The binder covered a patch formed by two helices and the neighbouring loops of an HNH endonuclease signature motif containing protein from Tateyamaria sp. There, a tryptophan and several valines and prolines lay among acidic and polar side chains. All the structures and outcomes that follow were computed, and none came from a binding measurement.

Target sequence: MVGKRAPTVERFWEKVEVTDSDSCWNWQASTNGAGYGMLWSPEYGRKILAHRFSFEVANGPLPPNSLVLHSCDNRACVNPNHLRIGTFKDNVADIGRVEARRCATT

Starting binder, an 88-residue minibinder: MNKKERKKMKKKLLKEYMKLIKQVKKLVKETGSPDLKEEFQFTYNLSRETYKYAKRSKKKKIVPILIQLVKMLRKLLKRYIRMFRASQ

This is the structural model for those sequences.
Amino acid sequence: MVGKRAPTVERFWEKVEVTDSDSCWNWQASTNGAGYGMLWSPEYGRKILAHRFSFEVANGPLPPNSLVLHSCDNRACVNPNHLRIGTFKDNVADIGRVEARRCATT
Amino acid sequence: MNKKERKKMKKKLLKEYMKLIKQVKKLVKETGSPDLKEEFQFTYNLSRETYKYAKRSKKKKIVPILIQLVKMLRKLLKRYIRMFRASQ
């Protein structure tokens, strides 16, 4: 066998902490400055968002301009049960909710 | 869940995956939609790699991963049945 790098899917699963179906599945590797999990993919020739990849594994291909949002507010989570498809408008609303919650606890 | 229970559940889930993927493949073929075939090819490639990873791994995390995979295929099957019926 000529030297072959493991598929992106395999490397993804190796970097995920999974305990059960309902809890957060925390990404165990690199994150970007916003706290989202990142995975280098030779197939894509770039770093990809781990939670978006997880959602695609679970739900199939996504429209190119769609976003994948967290319902658990844990940016490192890749559990597809904690993810939903959204738009830029939905993302702005989530930012407002998170900001309001943060102010209330300060 | 103990080790014996995880091994038994893993075997059951792998068998269920194979059953479901065969059913979905059949519907995609019978519907004959090029868009559906392309969508399924994407999903099939990712699920097959997940299946292969899960089959050769003994880690505790495999059971939740397979539960999610089976759940995805059951939802896909239900959706593709609806699309097939709409195409008749």

The binder met this surface with its second and third helices and the loop between them. Each step made one swap in the running best, initially the starting design, and was compared with it.

The first step, Y53H in the binder's second helix, made predicted binding far weaker. The tyrosine had lain against target E10, W13 and E14 and hydrogen-bonded to E14. With histidine the binder could not be placed reliably, perhaps because the smaller ring could not both cover this patch and reach the glutamate.

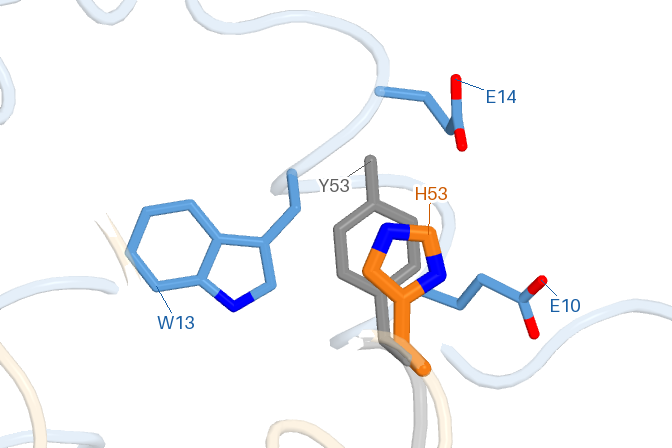
Y53H beside target E10, W13 and E14, with the old side chain gray, the new one orange and target residues blue. Dashes in these pictures mark polar contacts in a single prediction; only those that persist from model to model count as bonds in the text.

Q68S, in the third helix, ranked lower. Glutamine had rested on target P80 and hydrogen-bonded to N81, whereas serine touched W25 instead. The shorter side chain apparently lacked the reach to keep the original partners.

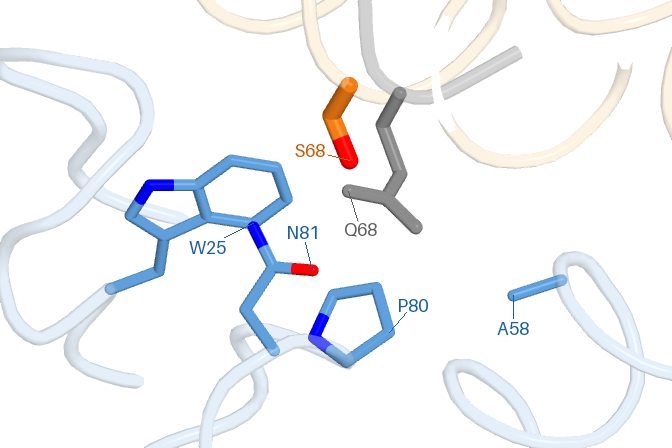
Q68S with target W25, A58, P80 and N81.

With K59R, in the binder's connecting loop, predicted affinity stayed about level. Lysine and arginine each formed a salt bridge with target E14, suggesting that either positive group served.

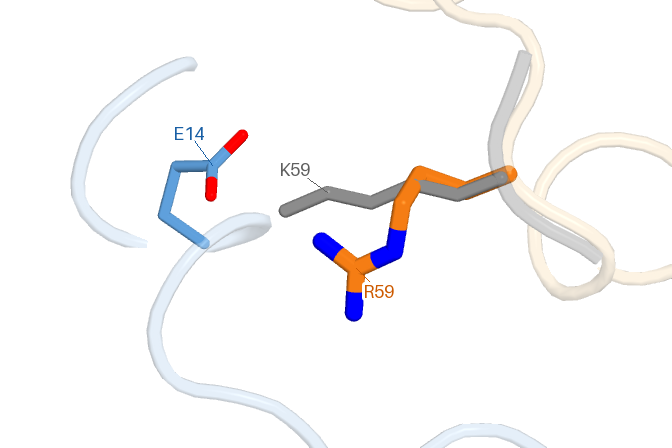
K59R beside target E14.

Y53D sent predicted affinity down sharply. The tyrosine's contacts with target E10, W13 and E14 again gave way to an uncertain placement. Aspartate offered no ring and would have brought negative charge near two glutamates. Both swaps here pointed to a need for tyrosine's size and reach.

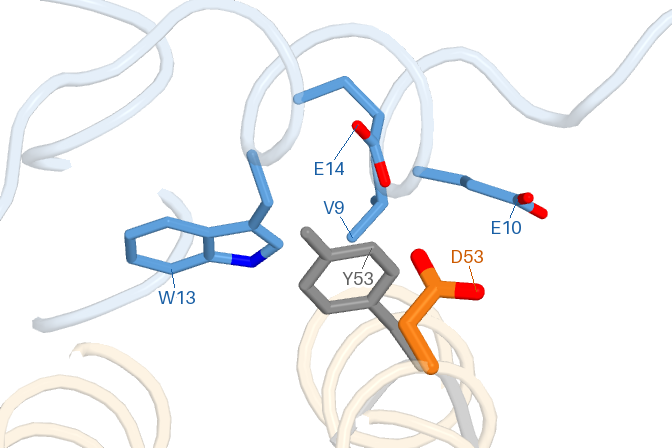
Y53D laid onto the earlier design's pose, with target V9, E10, W13 and E14.

T50V, in the second helix, ranked far lower. Threonine had both touched target W13 and hydrogen-bonded to it. Valine, similar in shape but without a hydroxyl, leaned on target V9 instead, and binder F42 lost its contact with target E56. The missing hydrogen bond was a likely cause.

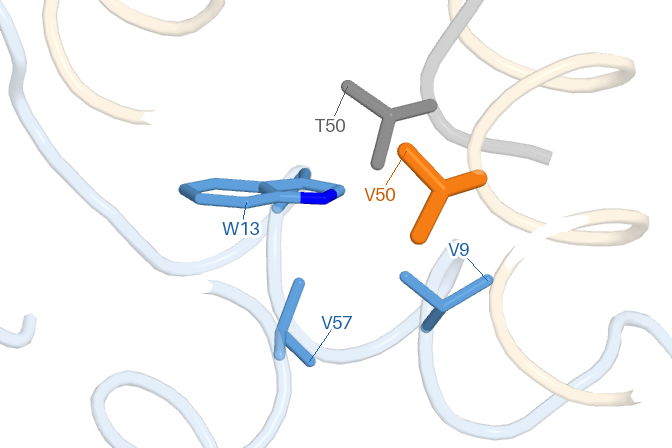
T50V among target V9, W13 and V57.

Predicted binding was weaker after M72I in the third helix. Methionine had sat against target A58; isoleucine touched both A58 and P80, and binder K71 gained a salt bridge with target D22. These gains did not explain the decline, though a branched side chain may have fitted less comfortably than flexible methionine.

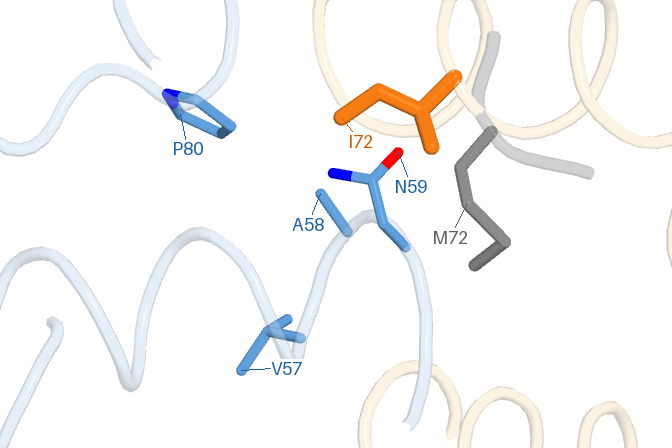
M72I with target V57, A58, N59 and P80.

For K61W, early in the third helix, predicted affinity fell steeply. Lysine had hydrogen-bonded to the target backbone at W13 and V16 while lying against V18. Tryptophan kept only the V18 contact, so the lysine's amino group, a good donor for backbone carbonyls, probably mattered more than bulk.

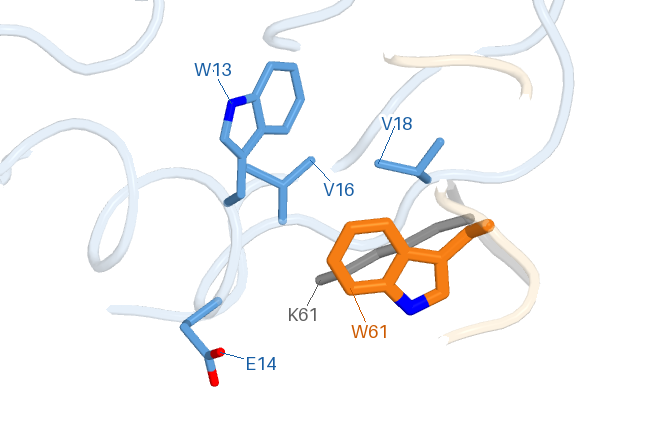
K61W near target W13, E14, V16 and V18.

E39A, in the second helix, left the ranking about unchanged. Glutamate had rested on target P61, which alanine only grazed. That contact seemed to contribute little.

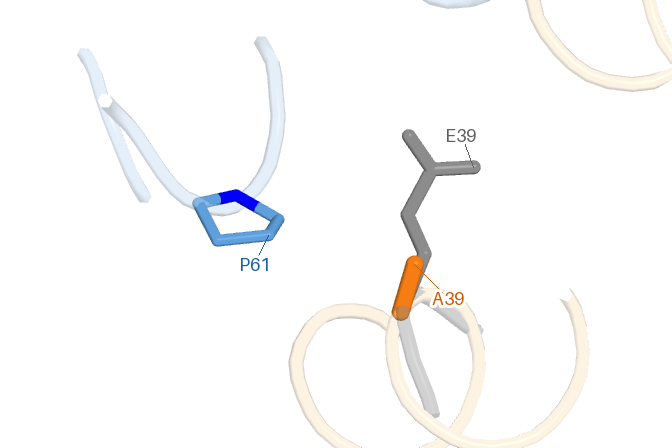
E39A beside target P61, with the old binder laid onto the new pose.

T43S, one helical turn along, ranked higher and became the running best. Both threonine and serine only brushed target G60 and P61, but binder K75 gained a hydrogen bond to target N59. Removing a methyl group may have let the helices settle differently, although the contacts at the swapped position offered no explanation.

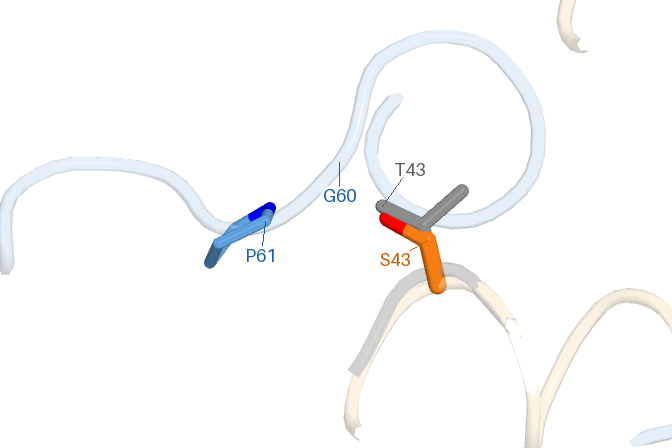
T43S next to target G60 and P61.

In that new background, I65T in the third helix made predicted binding much weaker. Isoleucine had pressed against target W13, and with threonine no dependable binding arrangement emerged. A smaller, more polar side chain was presumably a poor partner for the indole ring.

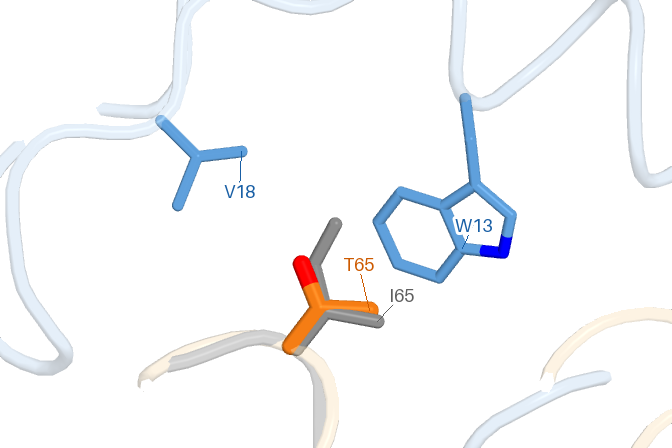
I65T laid onto the earlier design's pose, with target W13 and V18.

Predicted affinity fell with K71I, also in the third helix. In the running best, this lysine hydrogen-bonded to target N81. Isoleucine made no lasting contact with the target, and the bond from binder K75 to target N59 disappeared too. This spot appeared to suit a long polar side chain.

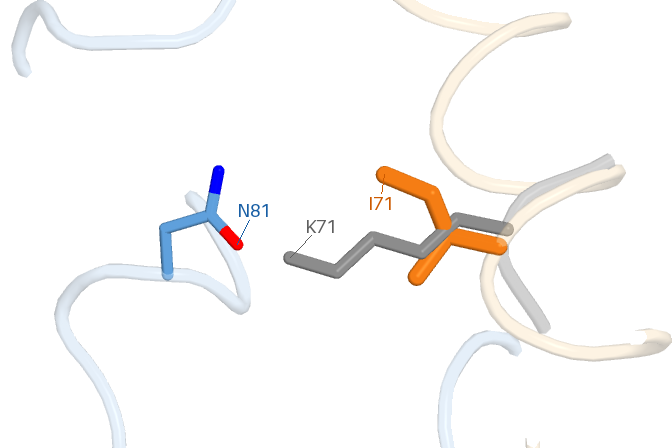
K71I near target N81.

T50N strengthened predicted binding and joined T43S in the running best. Like threonine, asparagine hydrogen-bonded to target W13, but it rested against V9 rather than W13, and the binder shifted on the target. Binder K59 and K61 now lay against target E14, and K61 exchanged its backbone hydrogen bond to V16 for one to E14. Binder K61 and P64 stopped packing against target V18, while binder E49 came close to the like-charged target E43.

Valine at position 50 had also reached target V9 yet ranked far lower, so that contact alone was not enough. Keeping the hydrogen bond to W13 seemed essential, and the shift may have supplied the improvement.

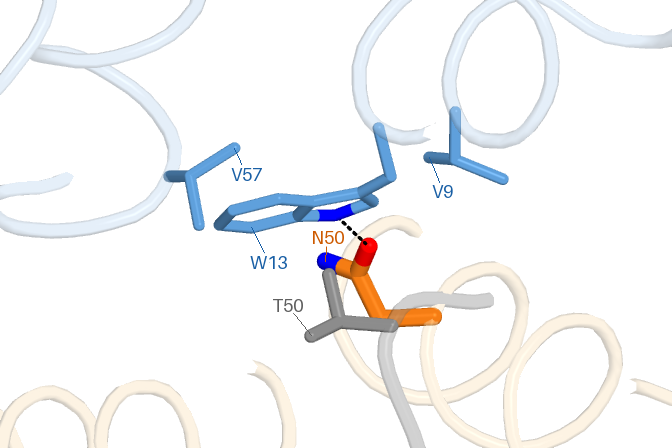
T50N among target V9, W13 and V57.

R56Q, late in the second helix, barely moved predicted affinity. Arginine's salt bridge with target E10 was lost, and glutamine found no regular partner. Exposed salt bridges often add little, since water competes for both charges, and that may have applied here.

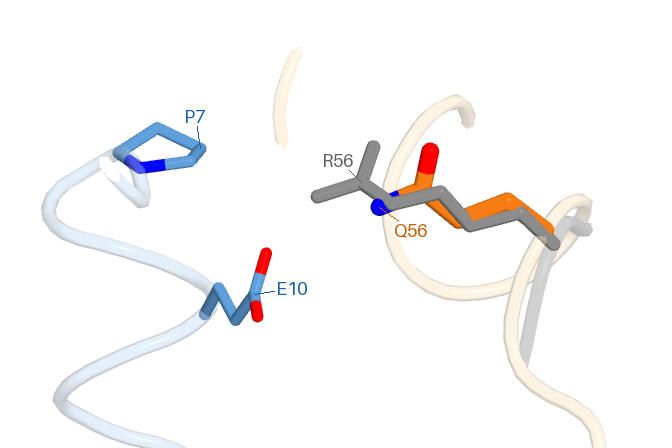
R56Q with target P7 and E10.

The design carrying L76W, in the third helix, ranked far lower. Leucine and tryptophan both lay against target N59, but contacts changed some distance away. Binder K61 returned to target V16 and V18, and binder P64 to V18. Binder N50 left target V9, K59 no longer lay against target E14, and K61 lost its backbone bond there. The large ring may have pushed the binder out of the arrangement gained with T50N.

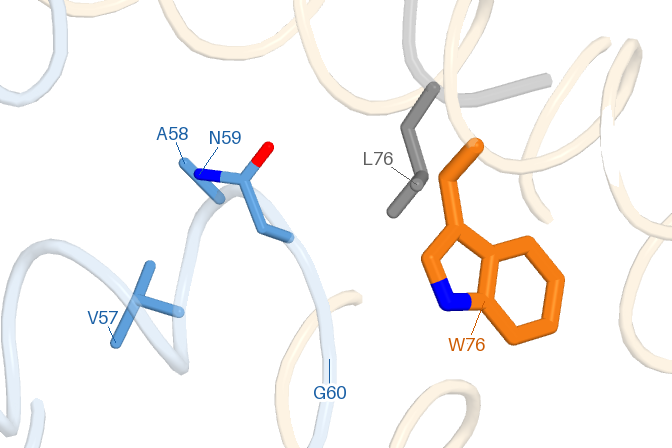
L76W beside target V57, A58, N59 and G60.

P64K, in the same helix, gave about the same predicted binding. Proline had only skimmed target V18, and lysine skimmed V18 and T19. Binder K61 regained its backbone bond to target V16, while it and K59 stopped resting on target E14. These changes may have offset one another.

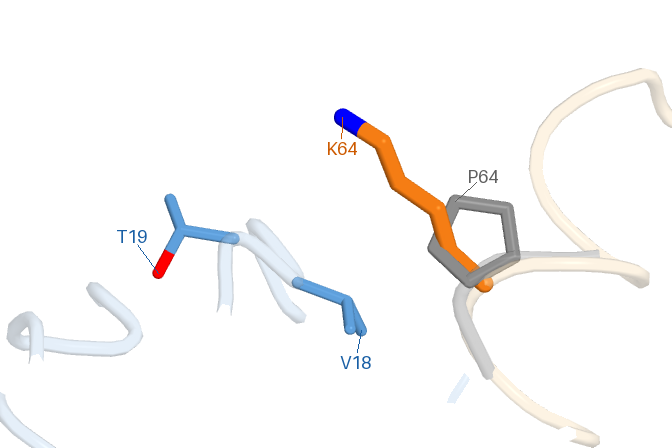
P64K near target V18 and T19.

After E49K, in the second helix, the ranking held roughly steady. Lysine kept the contact with target V9 and removed the like-charge pairing with target E43, while binder R56 lost its salt bridge to target E10. Relieving the apparent repulsion brought no net benefit.

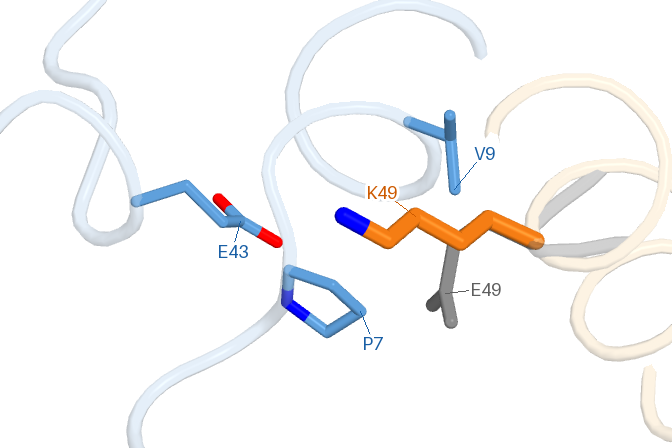
E49K with target P7, V9 and E43.

E49D likewise left predicted affinity about where it was. Aspartate, like glutamate, touched target V9 and sat near E43. The position thus seemed indifferent to these changes in charge and length.

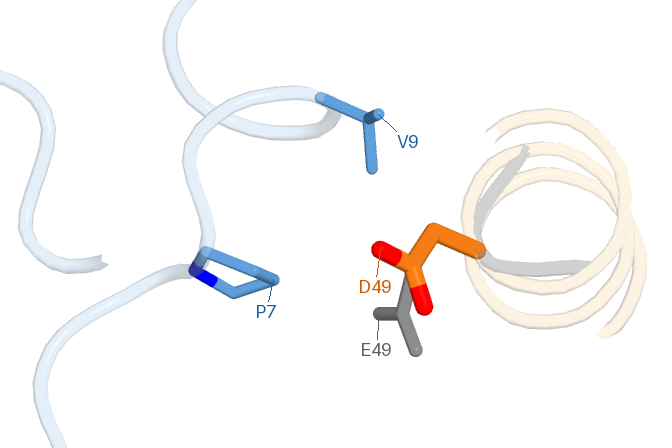
E49D beside target P7 and V9.

The best design overall was T43S/T50N, which ranked far higher than the start and had a confidently predicted interface.

Final binder sequence: MNKKERKKMKKKLLKEYMKLIKQVKKLVKETGSPDLKEEFQFSYNLSRENYKYAKRSKKKKIVPILIQLVKMLRKLLKRYIRMFRASQ

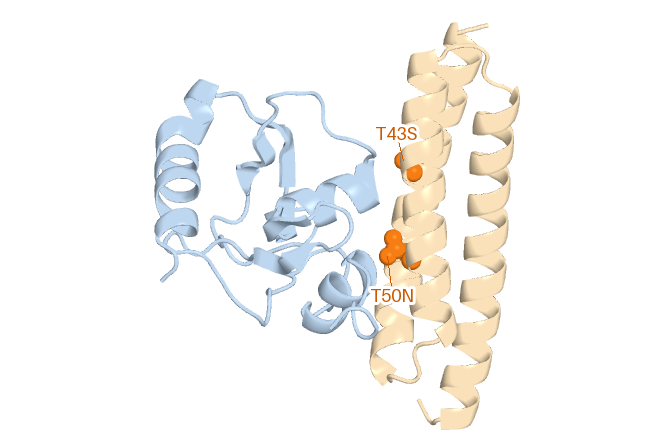
The whole final complex, with the target pale blue, the binder pale orange and the side chains changed from the start as orange spheres.

For this target, the predictions favored a binder built around target W13 and E14. They called for a hydrogen-bonding side chain at binder position 50, with asparagine ahead of threonine, together with tyrosine at 53, a lysine at 61 that reached the target backbone, and hydrophobic isoleucine at 65. Along the target's loops they preferred serine at binder 43, the long polar side chains of Q68 and K71, flexible M72 and moderately sized L76. Binder F42, L46 and L69 added nonpolar contacts but were never varied. Binder positions 39, 49, 56 and 64 tolerated the swaps tried, and 59 accepted either lysine or arginine.

The predictions argued against shrinking binder Y53, making I65 smaller and polar, shortening Q68, removing the hydrogen-bonding group at 50 or 71, branching the side chain at 72, and placing tryptophan at 61 or 76.